# Mutating an antibody Fv against a PqqD family protein

Target, a PqqD family protein from a Desulfobacterales bacterium: MTLSDTTKVSVSDHTLTQNVRGETVMLNLDSECYFGLDKVGTRMWTVLCETESIQKAYETLKDRYDVAADVLRSDLVDFVEKMAGHGLLELHDK

Starting Fv, with VH and VL each numbered sequentially: VH: EVQLQQSGAELVRPGALVKLSCKASGFSITDRFVHWVKQRPEQGLEWIGWIDPKFGMLIYDPRFRGKASITADTSSNTAYLQLSSLTSEDAAVYYCATSPPDQKRGMDYWGQGTTLTVSA VL: DIQMTQSPSSLFASLGGKVTITCKASQDISKRLAWFQHKPGKGPRLLIHYASTLAPGIPSRFSGSGSGRDYSFSISNLEPEDIATYYCLQSGDPSTFGGGTKLEIK

Modelled complex:
């Protein structure tokens, strides 16, 4: 599936998460795999889950990262693809 | 040119905590997964987990959850393995290794290993 | 958790001969399988990934095959440097090594 800035994302109903001191622990209930995110990954995850949109996540994050716009967008796309590949996010076309 | 240099041998007491390091040179660890692998004497290899240092994403084998903690410091290009509540079963050689971020690929670069001894 | 059953646990072979090692997964792993050579005092060396693809610099006398749950690894024209322990790894998340095969020559 090709991701775009207009692709909607949501947390899988089969994923349990817990935030501990700015880091995230996740369990995929279907695969029973445990995942972790450090503070950087947790920030991306939190913003994506709140905004449910790559474009809105980019707008939220662009002032907090000292990187080029297309680098941040590429990182967000790559992150979403990895999370969806492990069944942690669901992708939706509107 | 591509190298993974691991920290030196450790001798520790039961119940202690140890942190092993794996410094990469010739590439940025943000471009690859960093794996940790355990080998006990007369035993095979056991995969512990990996970190994607770009996003701080981690996966562990369930048998090492709560025992092992993998971290990375991208500014020093170094990955770490922390082992807690040490017992004689933790005495082993620990390897770090890297792979492309692709499940079809294997671990193509390996460190030299770090020997951990747990004294009574 | 995916179990990997590697056979045999050890074997003897003659120089110039051929050996075959097998790994069986507890479920379909879709060719996410690698083979490693491990010698004492060194880190393991990747030989084959994706069931049959040779890693860079690995001689063609090493080969791998298989699909689904069943995978094989062969070494032809055995040389003294091939004395080692060999492991399969299913490279999914989480990954799992087979139990290893110790190869002795002569």
């Amino acid at each position: 599936m090709t991701l775009s800035d207009t692709t909607k994302v949501s947390v899988s109903d089969h994923t349990l998460t817990q935030n501990v001191r700015g880091e995230t622990v996740m369990l995929n209930l279907d695969s029973e795999c445990y995942f972790g995110l450090d503070k950087v990954g947790t920030r991306m995850w939190t913003v994506l889950c709140e905004t449910e949109s790559i474009q809105k996540a980019y707008e939220t994050l662009k002032d907090r990262y000292d990187v080029a716009a297309d680098v941040l967008r590429s990182d967000l796309v790559d992150f979403v693809e990895k999370m969806a590949g492990h069944g942690l996010l669901e992708l939706h076309d509107k | 040119e591509v190298q993974l240099q691991q920290s030196g041998a450790e001798l520790v007491r039961p119940g202690a905590l140890v942190k092993l390091s794996c410094k990469a040179s010739g590439f940025s660890i943000t471009d690859r997964f960093v794996h940790w692998v355990k080998q006990r004497p007369e035993q095979g290899l056991e995969w512990i987990g990996w970190i994607d240092p770009k996003f701080g994403m981690l996966i562990y084998d369930p048998r090492f959850r709560g025992k092992a903690s993998i971290t990375a410091d991208t500014s020093s290009n170094t990955a770490y393995l922390q082992l807690s509540s040490l017992t004689s079963e933790d005495a082993a050689v620990y390897y770090c290794a890297t792979s492309p971020p692709d499940q079809k690929r294997g671990m193509d670069y390996w460190g030299q290993g770090t020997t951990l001894t747990v004294s009574a | 958790d995916i179990q990997m059953t590697q056979s045999p646990s050890s074997l003897f072979a003659s120089l110039g001969g051929k050996v075959t090692i097998t790994c069986k997964a507890s479920q379909d792993i879709s060719k996410r399988l690698a083979w490693f050579q491990h010698k004492p005092g060194k880190g393991p060396r990747l030989l084959i990934h994706y069931a049959s693809t040779l890693a860079p610099g690995i001689p063609s006398r090493f080969s791998g095959s298989g699909s689904g749950r069943d995978y094989s690894f062969s070494i032809s024209n055995l040389e003294p440097e091939d004395i080692a322990t060999y492991y399969c790894l299913q490279s999914g998340d989480p990954s799992t090594f087979g139990g290893g095969t110790k190869l002795e020559i002569k």

All structures and binding outcomes here are computed predictions, untested by experiment.

## Round 1: VH I59G

Would one anticipate weaker binding from VH I59G than from the starting design?

Prediction: No, better binding is anticipated. In CDR-H2, isoleucine rests against target F35, whereas glycine only grazes Y34 and F35. VH M57 loses F35, but VH W50 now reaches target F35 and H86, suggesting that glycine makes room for it. This becomes the running best.

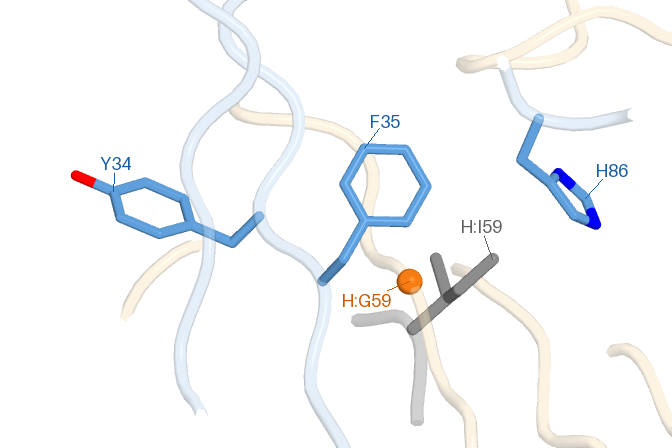
VH I59G beside target Y34, F35 and H86, with the old residue gray, the new one orange and the target blue. Dashes in these pictures mark polar contacts in a single prediction; the description keeps to bonds found in a majority of the models.

## Round 2: VH L58I+G59R

How would you summarise the effect of VH L58I+G59R?

Prediction: Greatly reduced binding is expected. VH L58 normally makes a backbone hydrogen bond with G36 on a target strand. The variant cannot be placed reliably, so contacts offer no explanation.

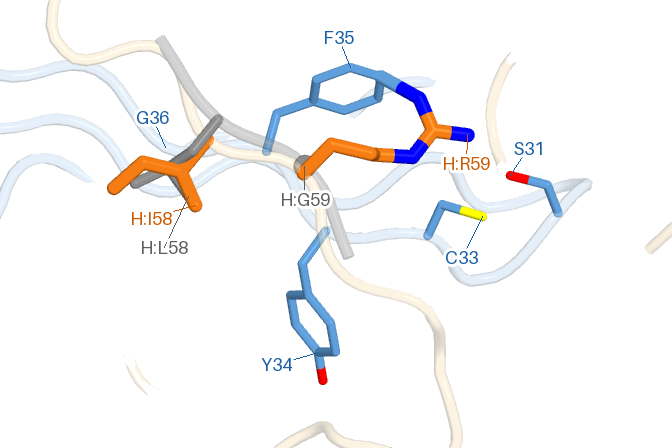
VH L58I+G59R near target Y34, F35 and G36.

## Round 3: VH M57Y+G59L

Does VH M57Y+G59L weaken binding?

Prediction: No, it strengthens predicted binding. Tyrosine keeps methionine's contacts with target L37 and M83, trades F79 and K82 for F35, H86 and L88, and hydrogen-bonds to H86. Leucine meets target F35. A ring plausibly suits this largely hydrophobic patch, though neither mutation is tested alone. Both carry forward.

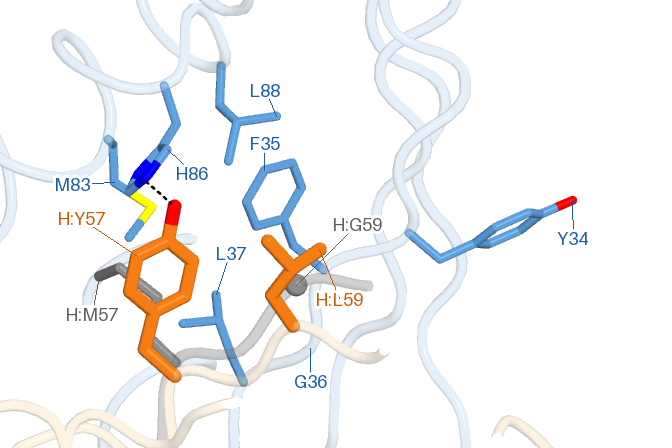
VH M57Y+G59L with target F35, L37, M83, H86 and L88.

## Round 4: VH D52Q+L59M

Might you tell me whether VH D52Q+L59M makes a weaker binder?

Prediction: Yes, a much weaker one is predicted. In the running best, VH D52 forms a salt bridge with target K82, and VH L59 touches target F35. Losing the charge may matter, but the variant has no dependable pose to inspect.

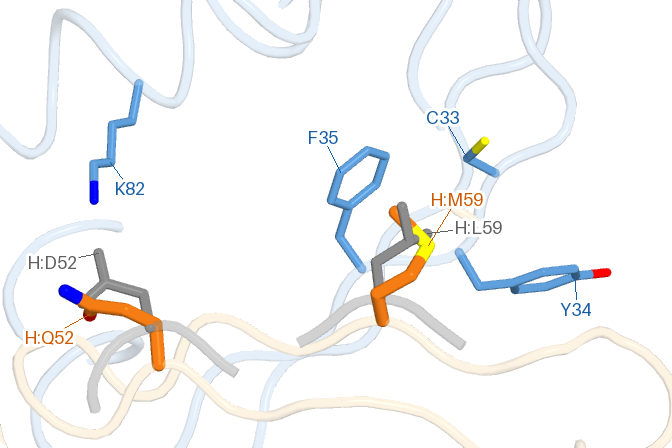
VH D52Q+L59M near target F35 and K82.

## Round 5: VH Y57L + VL D93Y

Would one expect VH Y57L + VL D93Y to bind less well than the running best?

Prediction: Yes, far weaker binding is expected. Leucine retains target F35, L37 and M83 but misses H86 and L88. In CDR-L3, the new tyrosine only brushes target H86. Both positions lose their hydrogen bonds to that histidine, and either mutation could be responsible.

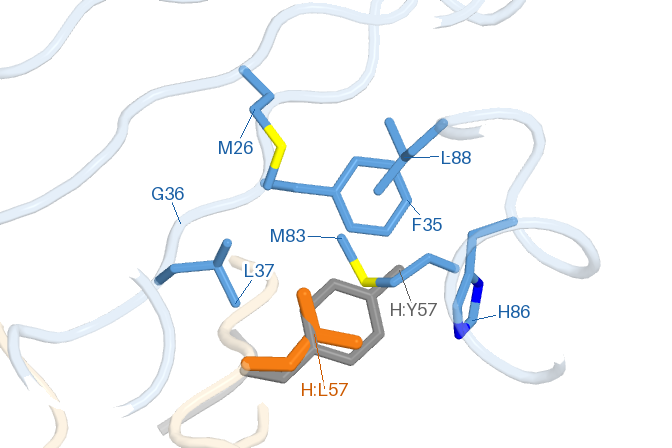
VH Y57L among target F35, L37, M83, H86 and L88.

## Round 6: VH F55S

What, in brief, does VH F55S do to binding?

Prediction: Modelled binding falls sharply. Phenylalanine lies against M44, D75, D78 and F79 on the target's helices. Serine is probably too small and polar to replace it, though the variant's placement is uncertain.

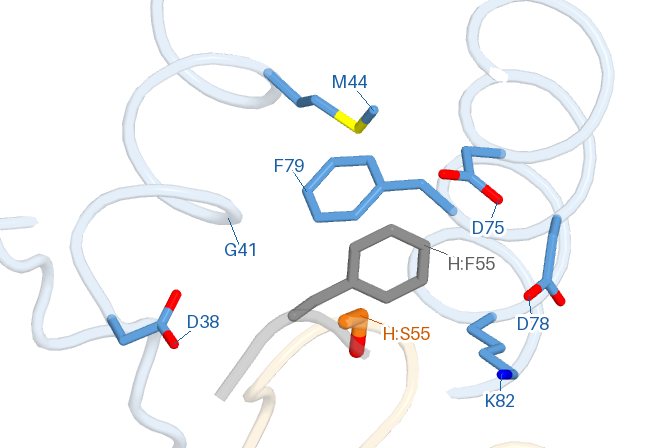
VH F55S laid onto the earlier pose, near target M44, D78 and F79.

## Round 7: VH Y57F

Does VH Y57F loosen binding?

Prediction: No, it is predicted to tighten it. Phenylalanine keeps target F35, L37, M83, H86 and L88 without the hydrogen bond to H86, and VH F55 regains contact with target K82. The ring appears to be what matters, with the hydroxyl dispensable. VH F57 joins the running best.

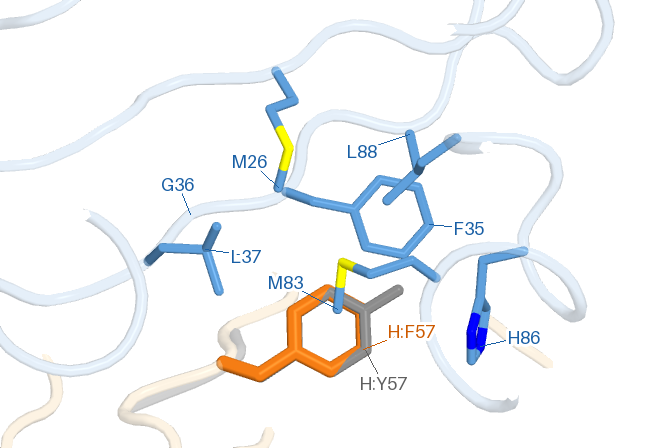
VH Y57F among target F35, L37, M83, H86 and L88.

## Round 8: VH L58T + VL D93Y

Could you say whether VH L58T + VL D93Y gives a weaker binder?

Prediction: Yes, far weaker as modelled, and in a different pose. VH 58 gives up its backbone bond with target G36 and only skims L16, while VL 93 moves from target H86 to L29. The effects of the two mutations cannot be separated here.

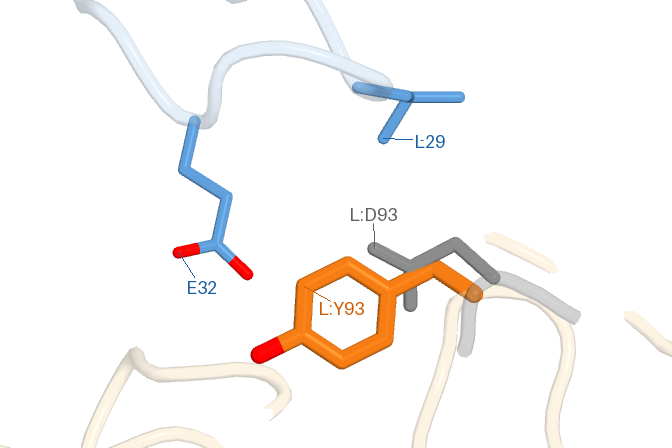
VL D93Y near target L29 and E32, with the old binder laid onto the new pose.

## Round 9: VH K54G+F55L

Should one anticipate poorer binding from VH K54G+F55L?

Prediction: Yes, much poorer binding is anticipated. Glycine loses lysine's salt bridges with target D75 and D78, and leucine, unlike phenylalanine, misses M44 and D75. A new backbone bond between VH Y60 and target Y34 apparently cannot compensate.

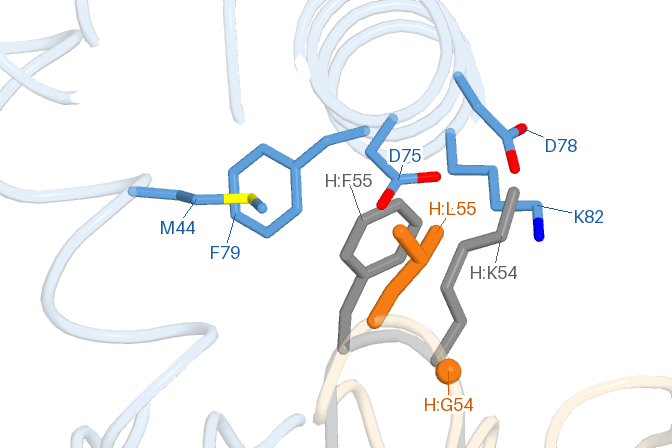
VH K54G+F55L beside target M44, D75, D78, F79 and K82.

## Round 10: VL D93Y

How would you sum up VL D93Y on its own?

Prediction: Greatly reduced computed binding, with no trustworthy pose. Aspartate hydrogen-bonds to target H86, a role that bulky tyrosine may fill poorly. This mutation could therefore account for much of the loss in rounds 5 and 8.

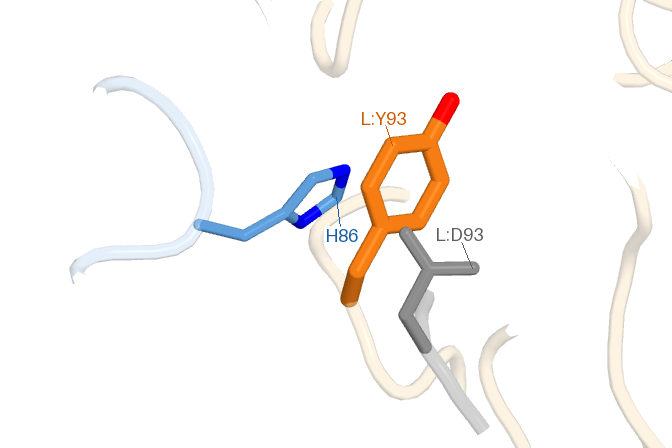
VL D93Y beside target H86.

## Round 11: VH F55N

Does VH F55N weaken binding?

Prediction: Yes, predicted binding drops steeply. Asparagine keeps the backbone bond to target G41 and contact with F79, but loses M44, D75, D78 and K82. The salt bridges of VH K54 also vanish, suggesting that the ring helps position its neighbour.

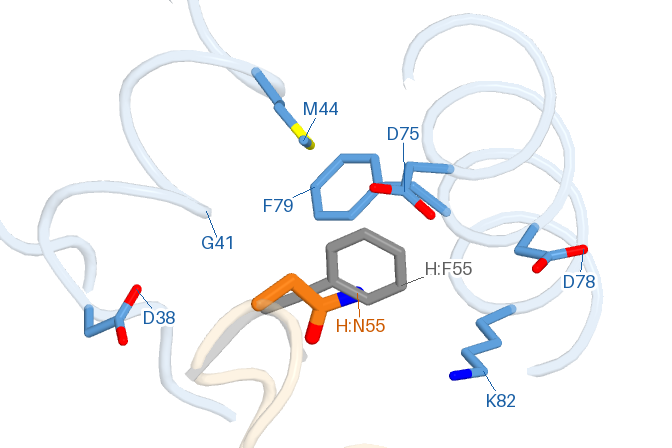
VH F55N with target G41, M44, D75, D78 and F79.

## Round 12: VH F57H

Might VH F57H make this a weaker binder?

Prediction: Yes, a much weaker one is expected. The pose changes, and histidine meets target R43 and Y65 instead of the patch around F35 and M83. That patch seems to need a hydrophobic ring, and histidine is probably too polar.

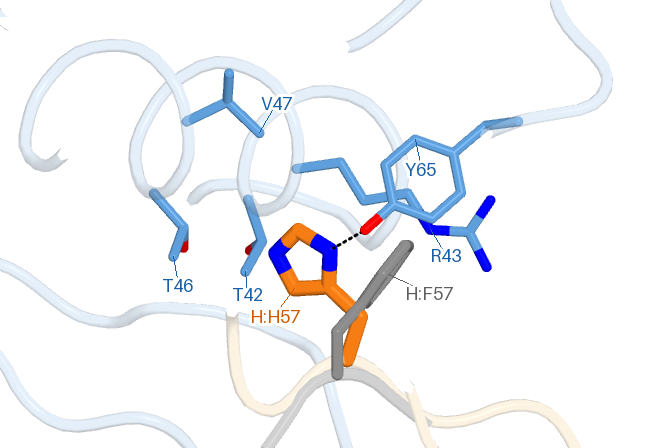
VH F57H near target R43 and Y65, with the old binder laid onto the new pose.

## Round 13: VH D52L

Would one anticipate that VH D52L binds less well than the running best?

Prediction: Yes, far weaker binding is anticipated. Leucine touches target K82 but cannot form aspartate's salt bridge, and VH F55 loses K82. Despite new contacts elsewhere, the charge pair seems hard to replace, consistent with round 4.

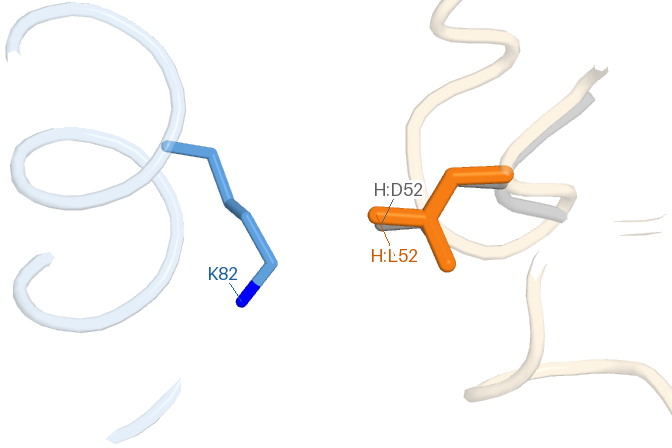
VH D52L beside target K82.

## Round 14: VH L58N+L59G

What is the binding consequence of VH L58N+L59G?

Prediction: Enhanced binding is predicted. Asparagine keeps the backbone pairing with target G36 and adds a side-chain hydrogen bond to that residue's backbone. Glycine largely releases target F35, which VH W50 takes up, as in round 1. VH Y60 also gains a backbone bond with target Y34. Either mutation may contribute, and both carry forward.

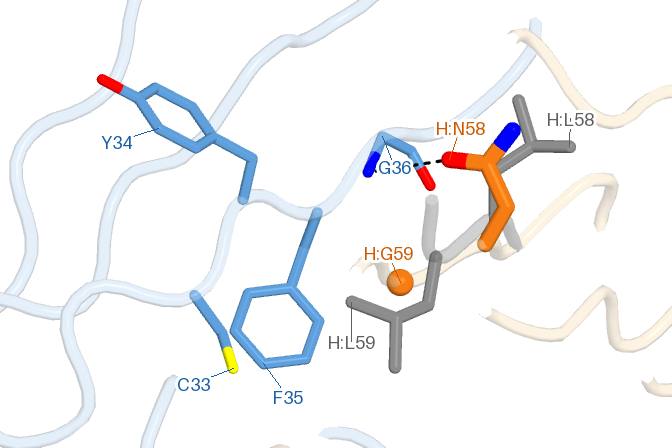
VH L58N+L59G along target C33, Y34, F35 and G36.

## Round 15: VH N58G+G59D

Is binding weakened by VH N58G+G59D?

Prediction: Yes, modelled binding is far weaker. The bonds from VH 58 to target G36 disappear, and in a changed pose aspartate pairs with target K39. That salt bridge seems a poor exchange for the strand pairing.

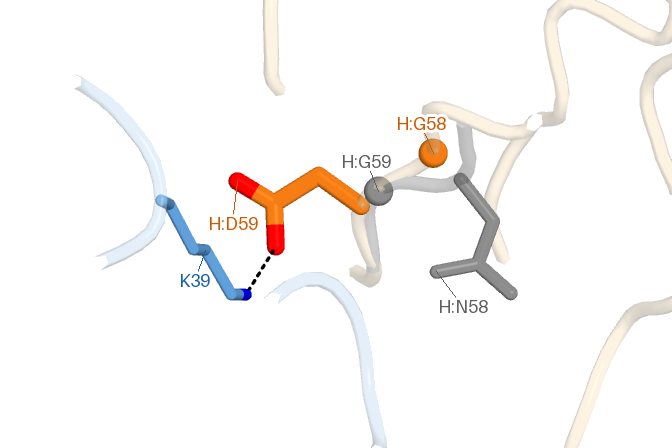
VH N58G+G59D near target K39, with the old binder laid onto the new pose.

## Round 16: VH N58E

Can you tell me if VH N58E yields a weaker binder?

Prediction: Yes, a far weaker one is predicted. Glutamate makes no lasting contact where asparagine bonds to target G36, and VH F55 loses target D78. A longer, charged side chain may fit badly against this strand.

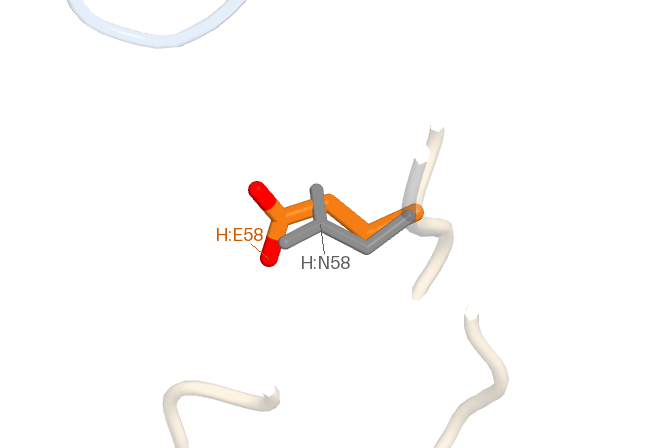
VH N58E, with the old binder laid onto the new pose and no target residue close enough to draw.

## Round 17: VH Q103L + VL D93M

Would one expect weaker binding from VH Q103L + VL D93M?

Prediction: Yes, much weaker binding is expected. In CDR-H3, leucine loses glutamine's faint contact with target G85 and H86. Methionine keeps target C33 and F35 but loses aspartate's hydrogen bond to H86. That echoes round 10, though neither mutation is isolated.

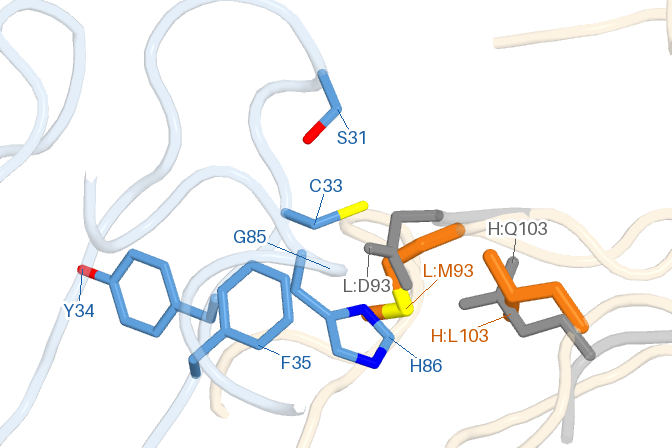
VH Q103L + VL D93M near target C33, F35, G85 and H86.

## What this target wants

The overall best is the round 14 design, VH M57F+L58N+I59G relative to the start. It is predicted to bind far better than the starting Fv, with a confidently modelled interface.

Final sequence: VH: EVQLQQSGAELVRPGALVKLSCKASGFSITDRFVHWVKQRPEQGLEWIGWIDPKFGFNGYDPRFRGKASITADTSSNTAYLQLSSLTSEDAAVYYCATSPPDQKRGMDYWGQGTTLTVSA VL: DIQMTQSPSSLFASLGGKVTITCKASQDISKRLAWFQHKPGKGPRLLIHYASTLAPGIPSRFSGSGSGRDYSFSISNLEPEDIATYYCLQSGDPSTFGGGTKLEIK

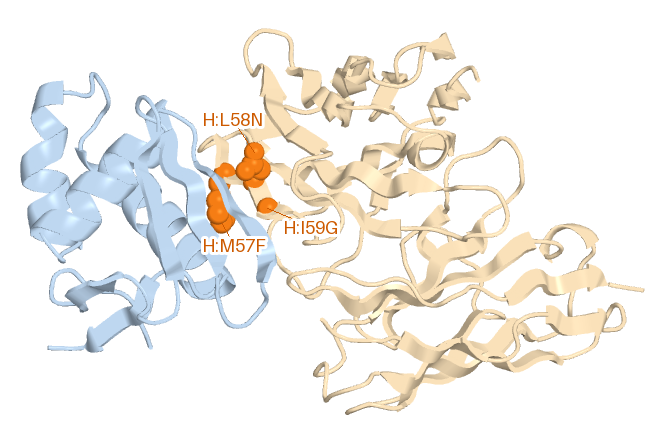
The final complex, with the target pale blue, the binder pale orange and VH M57F+L58N+I59G as orange spheres.

The predictions favor an interface carried by CDR-H2. Phenylalanine suits both VH 55, against target M44 and F79, and VH 57, against target F35, L37, M83, H86 and L88. Along the target strand, they favor asparagine at VH 58 bonding to G36, together with glycine at VH 59, which seems to leave room for VH W50.

Around this core, they favor keeping VH D52 opposite target K82, VL D93 beside target H86 and, less certainly, VH K54 opposite target D75 and D78. They argue against small or polar residues at VH 55, histidine at VH 57, glutamate at VH 58, and uncharged replacements for either aspartate.